# Mutations at the interface of a minibinder with histone H2A

The surface that the binder covers on histone H2A from Nephilidae is largely hydrophobic, formed by helices and their connecting loops, with charged residues along one edge. The binder is an 89-residue, four-helix miniprotein. All structures and outcomes here are computed predictions, and none comes from an experiment.

Target sequence (possibly a single domain): MVKHQKSSNKKSSGSKGRDMLINVQAIHDVLTQTTEVQVQPIASVYLTAILQFITAEVIETALNSKLGQKQESTTLNTDDINKAIQADPDLMRLFNIT

Starting binder: MRLLRRFYRRLRRRYPGQYPRVVRVFRRIARILLPIIISLADGDSDVSSELEELASLFSGFSPDEQEAFAALAEALAEFRRERRRRRRR

A model of the two together, with the target as the first chain:
């Protein structure tokens, strides 16, 4: 999981990789490696839930916007994400982007 | 958006006394998550620095912020179970 997931350095991973990057085990592993303090499993579960929620909302918003405007691809890039956030007042407020 | 506003309403109802703090903690976490989301869209899966920022944020939480984080997570888990069922899984 550590290396095999990261070798995919292409624009096609937006919708495909979200579960693989922010699951409980991946979060726990990074927190354990980064801190010298024992990481409680419940904290890792909490963080993973928050990450998955925000990621899913952003991705869903971007996909819906893309399907409504064009139908070239279901692949998301940075521009798609930024446009979706800029068009959504709730996301703008969430990320504290004036 | 549509779900995010419903989530905020649920937070306000469930945790009225600490709602502003819960929202503040949520936004602080979200700001670190945004680069992670962008990295996913670019196909770049190396988010180690963003996860280190999250670990640093958690290390600096006051007891009140820790409580708000737990409240946020529990409310979100409940909300996600309902939302997941309606959207895809």
């Amino acid at each position: 999981m550590v290396k095999h997931q990261k070798s995919s350095n292409k624009k096609s991973s937006g919708s495909k990789g979200r579960d693989m990057l922010i699951n409980v085990q991946a979060i726990h592993d990074v927190l354990t490696q980064t801190t010298e303090v024992q990481v409680q499993p419940i904290a890792s579960v909490y963080l993973t839930a928050i990450l998955q929620f925000i990621t899913a909302e952003v991705i869903e918003t971007a996909l819906n916007s893309k399907l409504g405007q064009k139908q070239e691809s279901t692949t998301l890039n940075t521009d798609d994400i930024n446009k979706a956030i800029q068009a959504d007042p709730d996301l703008m407020r969430l990320f504290n982007i004036t | 958006m549509r779900l995010l506003r419903r989530f905020y309403r649920r937070l306000r109802r469930r945790y009225p006394g600490q709602y502003p703090r819960v929202v503040r903690v949520f936004r602080r976490i979200a700001r670190i998550l945004l680069p992670i989301i962008i990295s996913l869209a670019d196909g770049d899966s190396d988010v180690s620095s963003e996860l280190e920022e999250l670990a640093s944020l958690f290390s600096g939480f006051s007891p009140d912020e820790q409580e708000a984080f737990a409240a946020l997570a529990e409310a979100l888990a409940e909300f996600r179970r309902e939302r997941r069922r309606r959207r895809r899984r």

Each candidate carries binder mutations and is compared with the working design, the best one up to that point.

## Helix 1 and the acidic edge

The first candidate is L4A/F7Y/R31L/R87E. Binder L4 lies against target D90 and L94, F7 against target F53, and R31 against target F95 and N96, while R87 has no steady partner. Predicted affinity falls sharply, and no reliable pose emerges. Lost packing at position 4 may contribute, but the mutations cannot be judged separately.

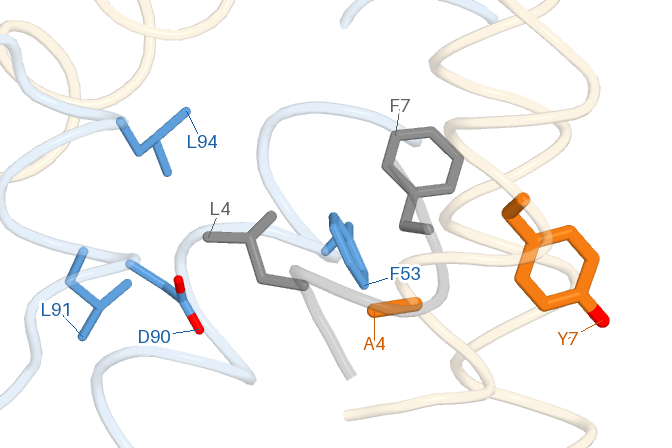
L4A/F7Y overlaid on the earlier pose near target F53, D90, L91 and L94, with old side chains gray, new ones orange and target residues blue. These views use one predicted model apiece and draw its polar contacts as dashes; the text counts only contacts that most of the models share.

L3D replaces a leucine that rests on target E57. Predicted affinity increases, and this becomes the working design. The aspartate still touches E57, bringing like charges together, so the contacts do not explain the gain.

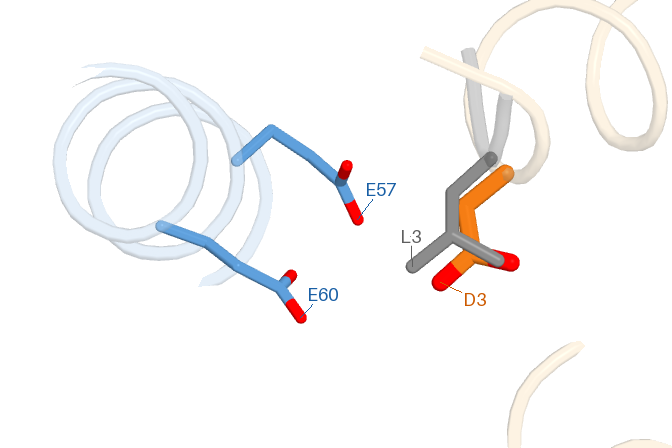
L3D beside target E57 and E60.

## The central helices and the hydrophobic face

L33Y alters a helix 2 leucine that contacts target I50 and L51. The candidate is predicted to bind more tightly and is carried forward. Tyrosine meets target I22, L51 and I54 and forms a hydrogen bond with T55. It probably suits a site that offers nonpolar walls for the ring and a polar partner for the hydroxyl.

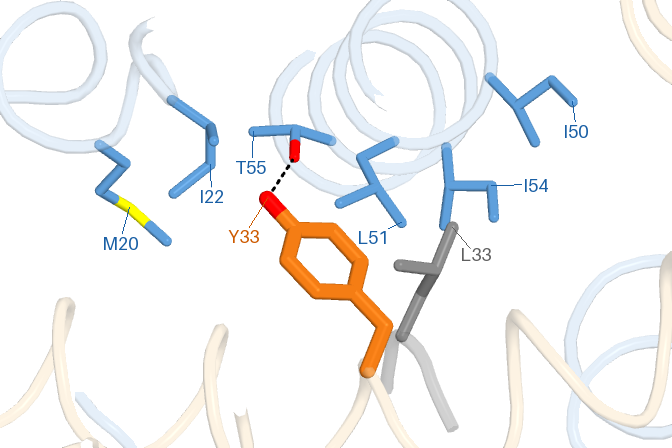
L33Y among target M20, I22, I50, L51, I54 and T55.

Next comes L51W/E52A/F58I/R80M. Binder L51 touches target V30, and F58 touches target L31 and A43; E52 only grazes target V30 and T34, and R80 target A49 and Q52. The set is predicted to be advantageous and is retained. W51 spreads across target I27, V30, L31, T34 and L51, A52 meets T34, and M80 meets F53, while I58 makes only light contact. Broader nonpolar coverage is a plausible cause, though no mutation is isolated.

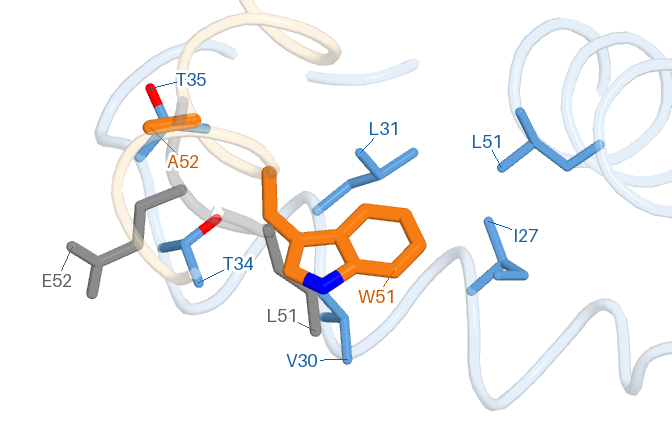
L51W/E52A with target I27, V30, L31, T34, T35 and L51.

## The binder's termini and the central contacts

R2S removes an arginine that forms a salt bridge with target D88. Predicted affinity is essentially unchanged, so R2 stays. Serine hydrogen-bonds to target D90, perhaps trading one exposed polar contact for another.

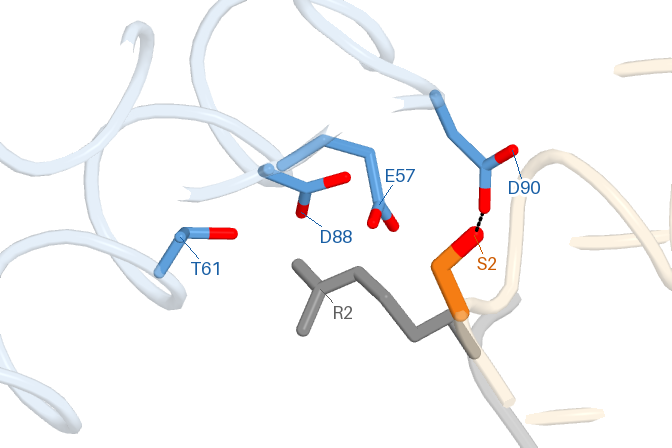
R2S near target E57, T61, D88 and D90.

In I29Y/W51Y, the outgoing isoleucine contacts target L47 and I50, and the tryptophan covers the patch around target I27 and V30. The pair is predicted to be severely damaging, with no dependable pose, and is discarded. Tyrosine might crowd position 29 or cover less of the patch at 51.

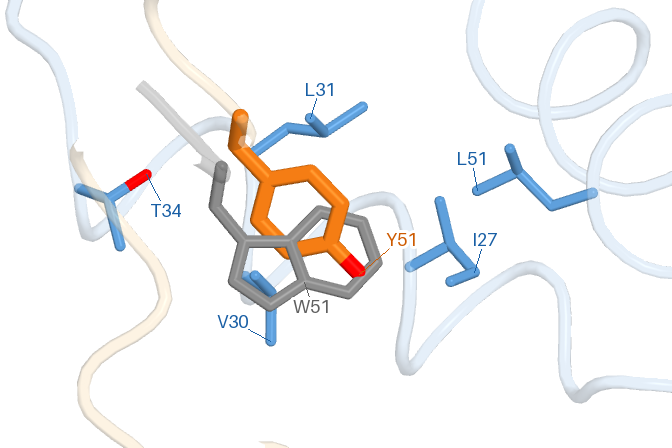
W51Y overlaid on the earlier pose, with target I27, V30, L31, T34 and L51.

R87Y changes an arginine near the end of helix 4 that now pairs with target E60. The mutation is predicted to be tolerated, without benefit, and is not kept. Tyrosine finds no steady contact, suggesting that the salt bridge contributes little.

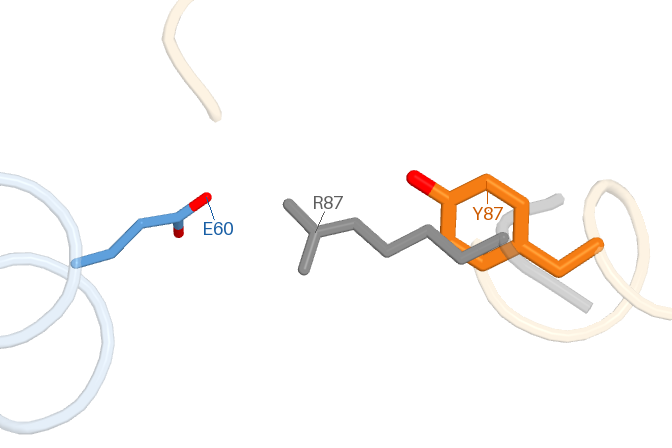
R87Y near target E60.

R87F replaces the same partner of target E60 with phenylalanine. Predicted affinity holds level, and R87 remains. This ring also stays clear of the target, as expected of a peripheral position.

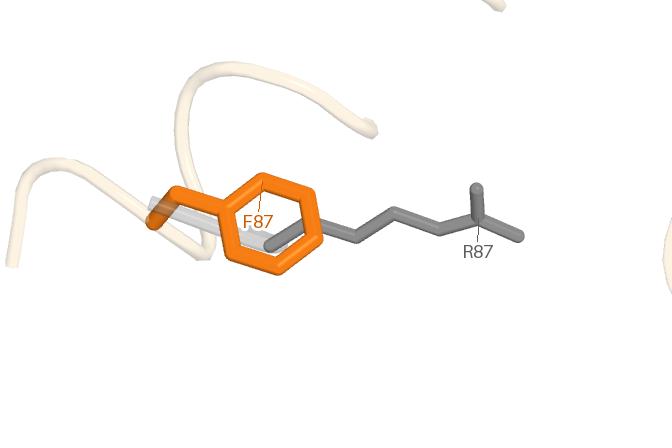
R87F, with the old binder overlaid on the new pose and no target residue close enough to draw.

F26L/R87I combines another replacement of that arginine with a change to binder F26, which sits against target I50, F53, I54 and L94. Predicted affinity is about the same, and neither mutation is adopted. I87 has no stable partner, and L26 keeps only target I54 and L94. A smaller hydrophobic residue apparently suffices at 26.

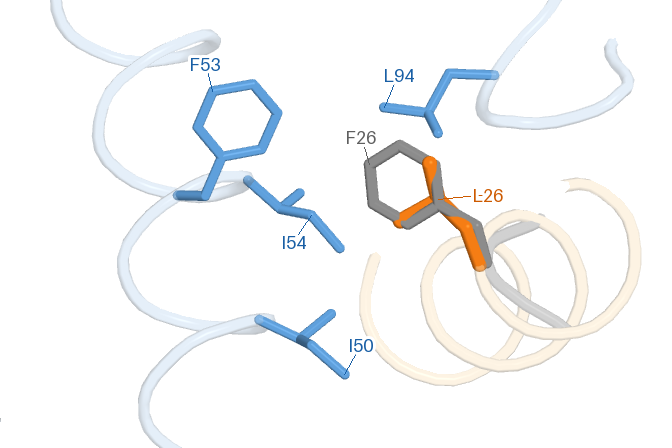
F26L with target I50, F53, I54 and L94.

Y33W enlarges the residue that contacts target L51 and I54 and hydrogen-bonds to T55. Predicted affinity decreases, so tyrosine stays. Tryptophan preserves these interactions and adds target I22, leaving no obvious local cause. Its bulk may shift the neighbors, since binder L4 loses target F53 and binder I37 loses target F95.

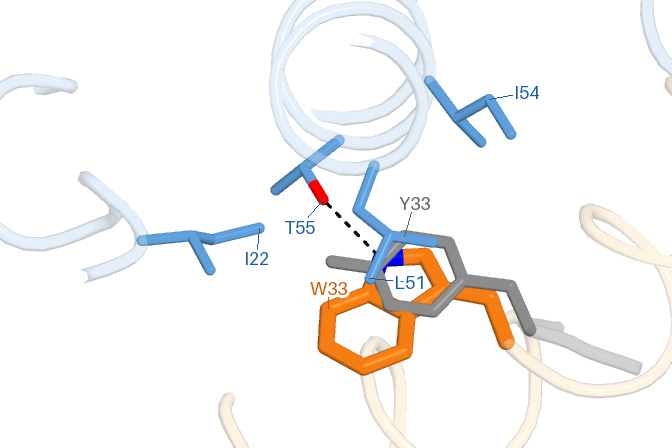
Y33W with target I22, L51, I54 and T55.

## The target's loops and the hydrophobic face

I38V/S56Y shortens an isoleucine resting on target T78 and replaces a helix 3 serine that has no steady contact. Predicted affinity rises, and both mutations join the working design. V38 still touches T78, while Y56 reaches target loop residues T35 and V37. That added surface is the likelier cause, although neither mutation is tried alone.

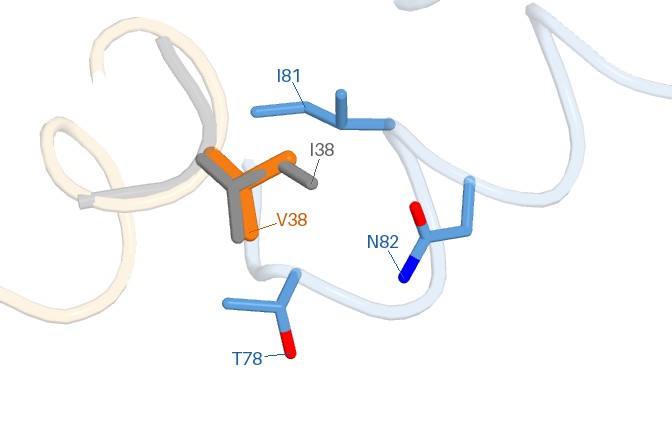
I38V near target T78, I81 and N82.

Y33T puts a small residue in place of the ring that bridges target L51, I54 and T55. This candidate is predicted to bind more weakly and is dropped. Threonine touches only target L51 and, despite its hydroxyl, seems too short to reach T55. Among the residues tried here, tyrosine appears to have the best size and reach.

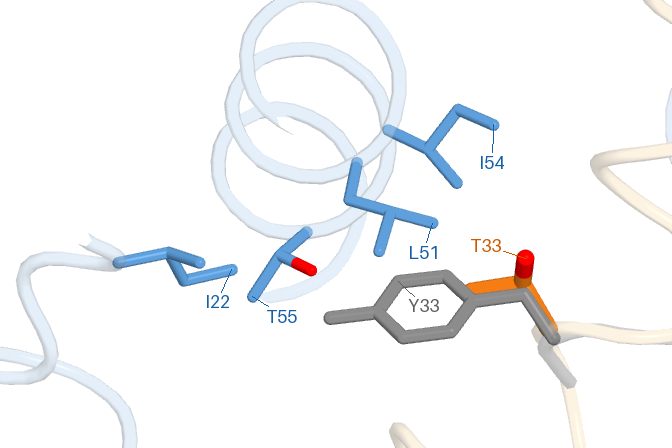
Y33T with target I22, L51, I54 and T55.

A41G/F69K changes an alanine against target N77 and T78 and a helix 4 phenylalanine against target A43, Y46, L47 and I50. Predicted affinity falls, and the pair is set aside. G41 merely brushes the target, and K69 retains only Y46. Lysine is probably a poor match for this nonpolar patch, but glycine may also loosen helix 2.

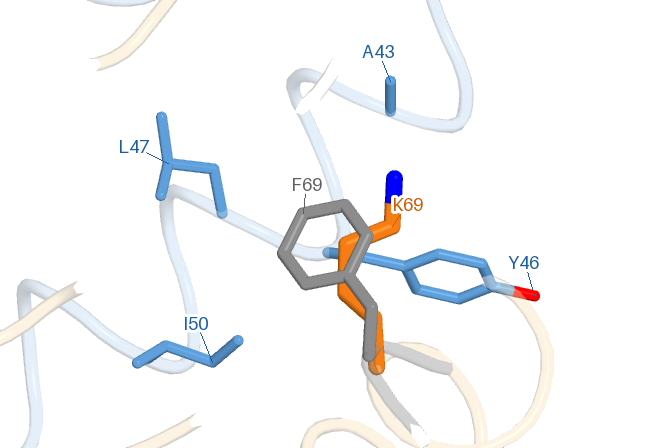
F69K with target A43, Y46, L47 and I50.

L34Q makes a polar substitution where binder leucine meets target F95. No appreciable change in affinity is predicted, and L34 is retained. Glutamine still lies against F95, so its methylene groups may provide enough contact.

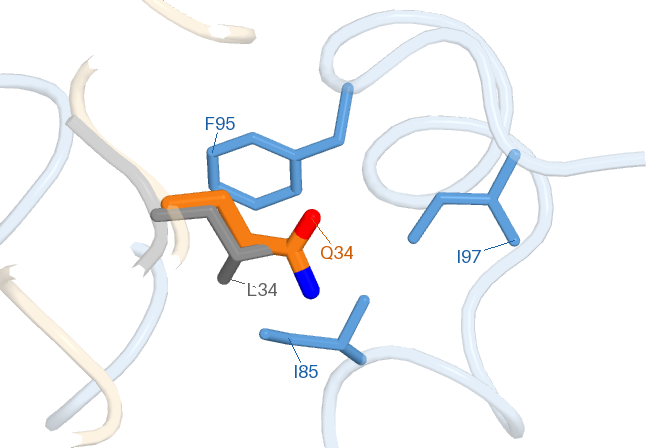
L34Q near target I85, F95 and I97.

F7N/F26H replaces binder F7, now only skimming target F53, and binder F26, nestled among target I50, F53, I54 and L94. Predicted affinity decreases greatly, no trustworthy pose is obtained, and both phenylalanines stay. Since leucine is tolerated at 26, burying a polar histidine is a plausible cause, though F7N could also disturb the binder's fold.

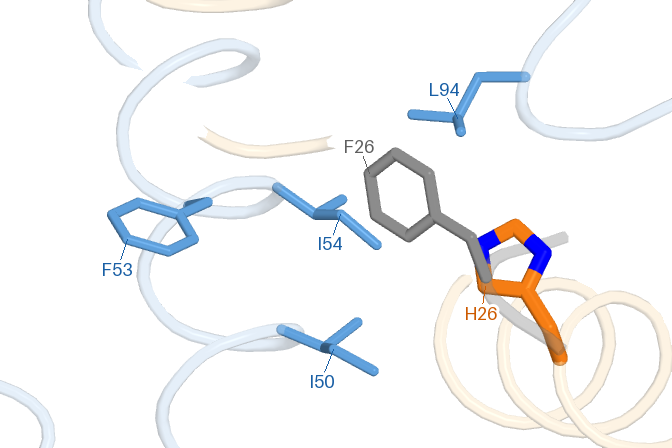
F26H overlaid on the earlier pose, with target I50, F53, I54 and L94.

M80L exchanges the methionine lying on target F53. The change is predicted to be neutral and is not carried forward. Leucine touches the same ring, so either aliphatic side chain seems adequate.

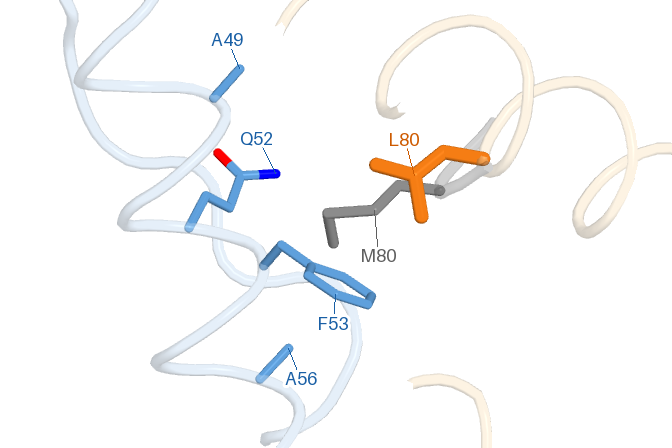
M80L near target A49, Q52, F53 and A56.

Y33L/W51F/Y56S/A70V alters binder Y33 (on target L51, I54 and T55), W51 (on target I27, V30 and L51), Y56 (on target T35 and V37) and A70 (on target Y46). The candidate is predicted to bind far more weakly and is rejected. L33 lacks the hydrogen bond, S56 leaves the loop, F51 trades target L51 for L31, and V70 keeps Y46. Undoing L33Y, predicted to help on its own, probably explains part of the loss.

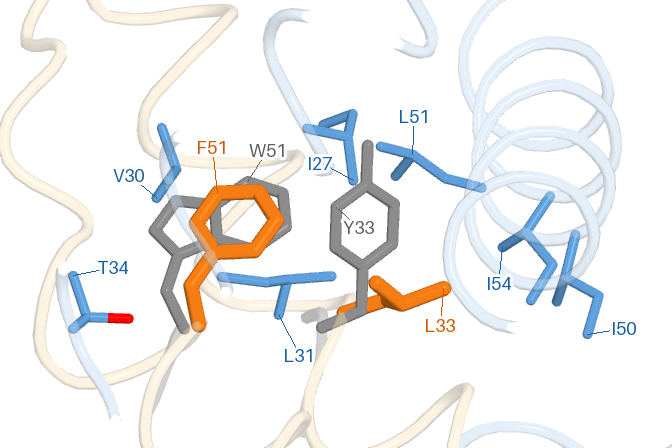
W51F/Y33L with target I27, V30, L31, T34, I50, L51 and I54.

## The rim of the interface

R5K replaces an arginine that forms a salt bridge with target D90. Predicted affinity is little changed, and R5 stays. Lysine touches D90 without the bridge, suggesting that this charge pair is also dispensable.

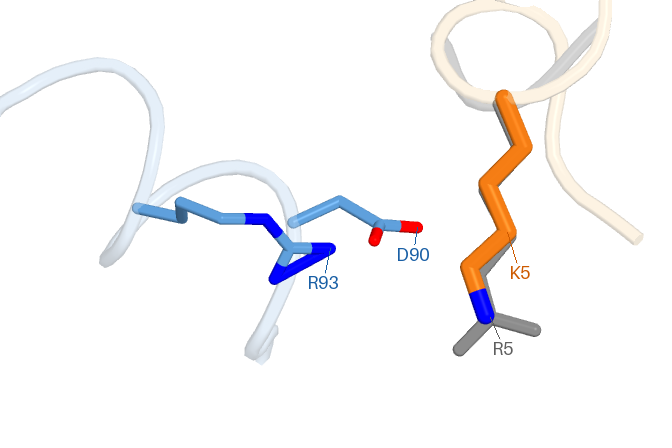
R5K near target D90 and R93.

A30V/A55P/I58V/A77E changes binder A30 (against target L94 and F95), A55 (against target L31), I58 (against target A43 and L47) and A77 (no steady contact). Predicted affinity falls steeply, and the working design stands. V30 exchanges target F95 for I54, P55 shifts to target V39, V58 keeps only L47, and E77 finds no partner. Proline may distort helix 3, or valine may crowd position 30; their effects are not separated.

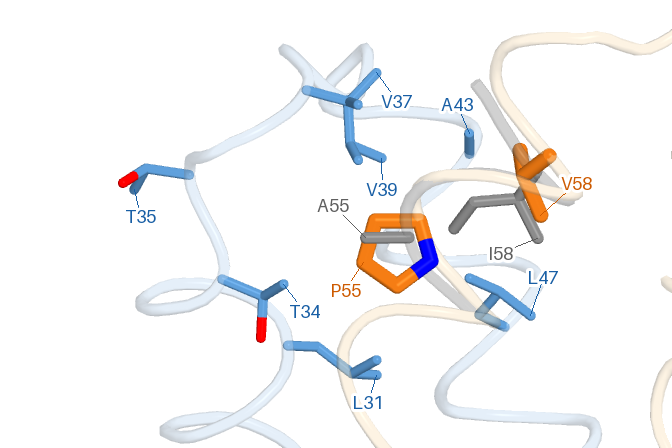
A55P/I58V with target L31, T34, T35, V37, V39, A43 and L47.

## The complete interface

The best design carries L3D/L33Y/I38V/L51W/E52A/S56Y/F58I/R80M. It is predicted to bind far more tightly than the starting binder, with a confidently modelled interface.

Final binder: MRDLRRFYRRLRRRYPGQYPRVVRVFRRIARIYLPIIVSLADGDSDVSSEWAELAYLISGFSPDEQEAFAALAEALAEFMRERRRRRRR

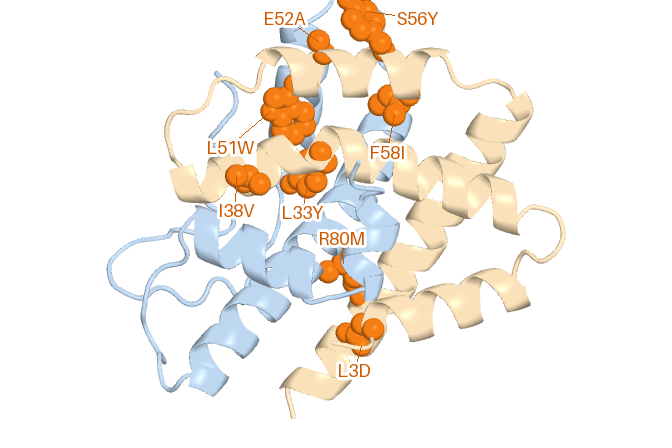
The final complex, with the target pale blue, the binder pale orange and side chains that differ from the start as orange spheres.

The predictions favor broad hydrophobic coverage of this target. The clearest preference is tyrosine at binder position 33, which contacts target L51 and I54 and hydrogen-bonds to T55. Candidates with several mutations suggest, less firmly, phenylalanine or leucine at 26 against target I54 and L94, tryptophan at 51 over target I27 and V30, tyrosine at 56 on target T35 and V37, and phenylalanine at 69 by target Y46, L47 and I50. Methionine or leucine serves at 80, on target F53.

At the edge, aspartate is favored over leucine at binder position 3 for reasons that remain unclear, while the salt bridges from 2, 5 and 87 each appear optional. The predictions argue against leucine, threonine or tryptophan at 33 and, with the caution due to combined mutations, against polar residues at 26 or 69, tyrosine at 29 and proline within helix 3.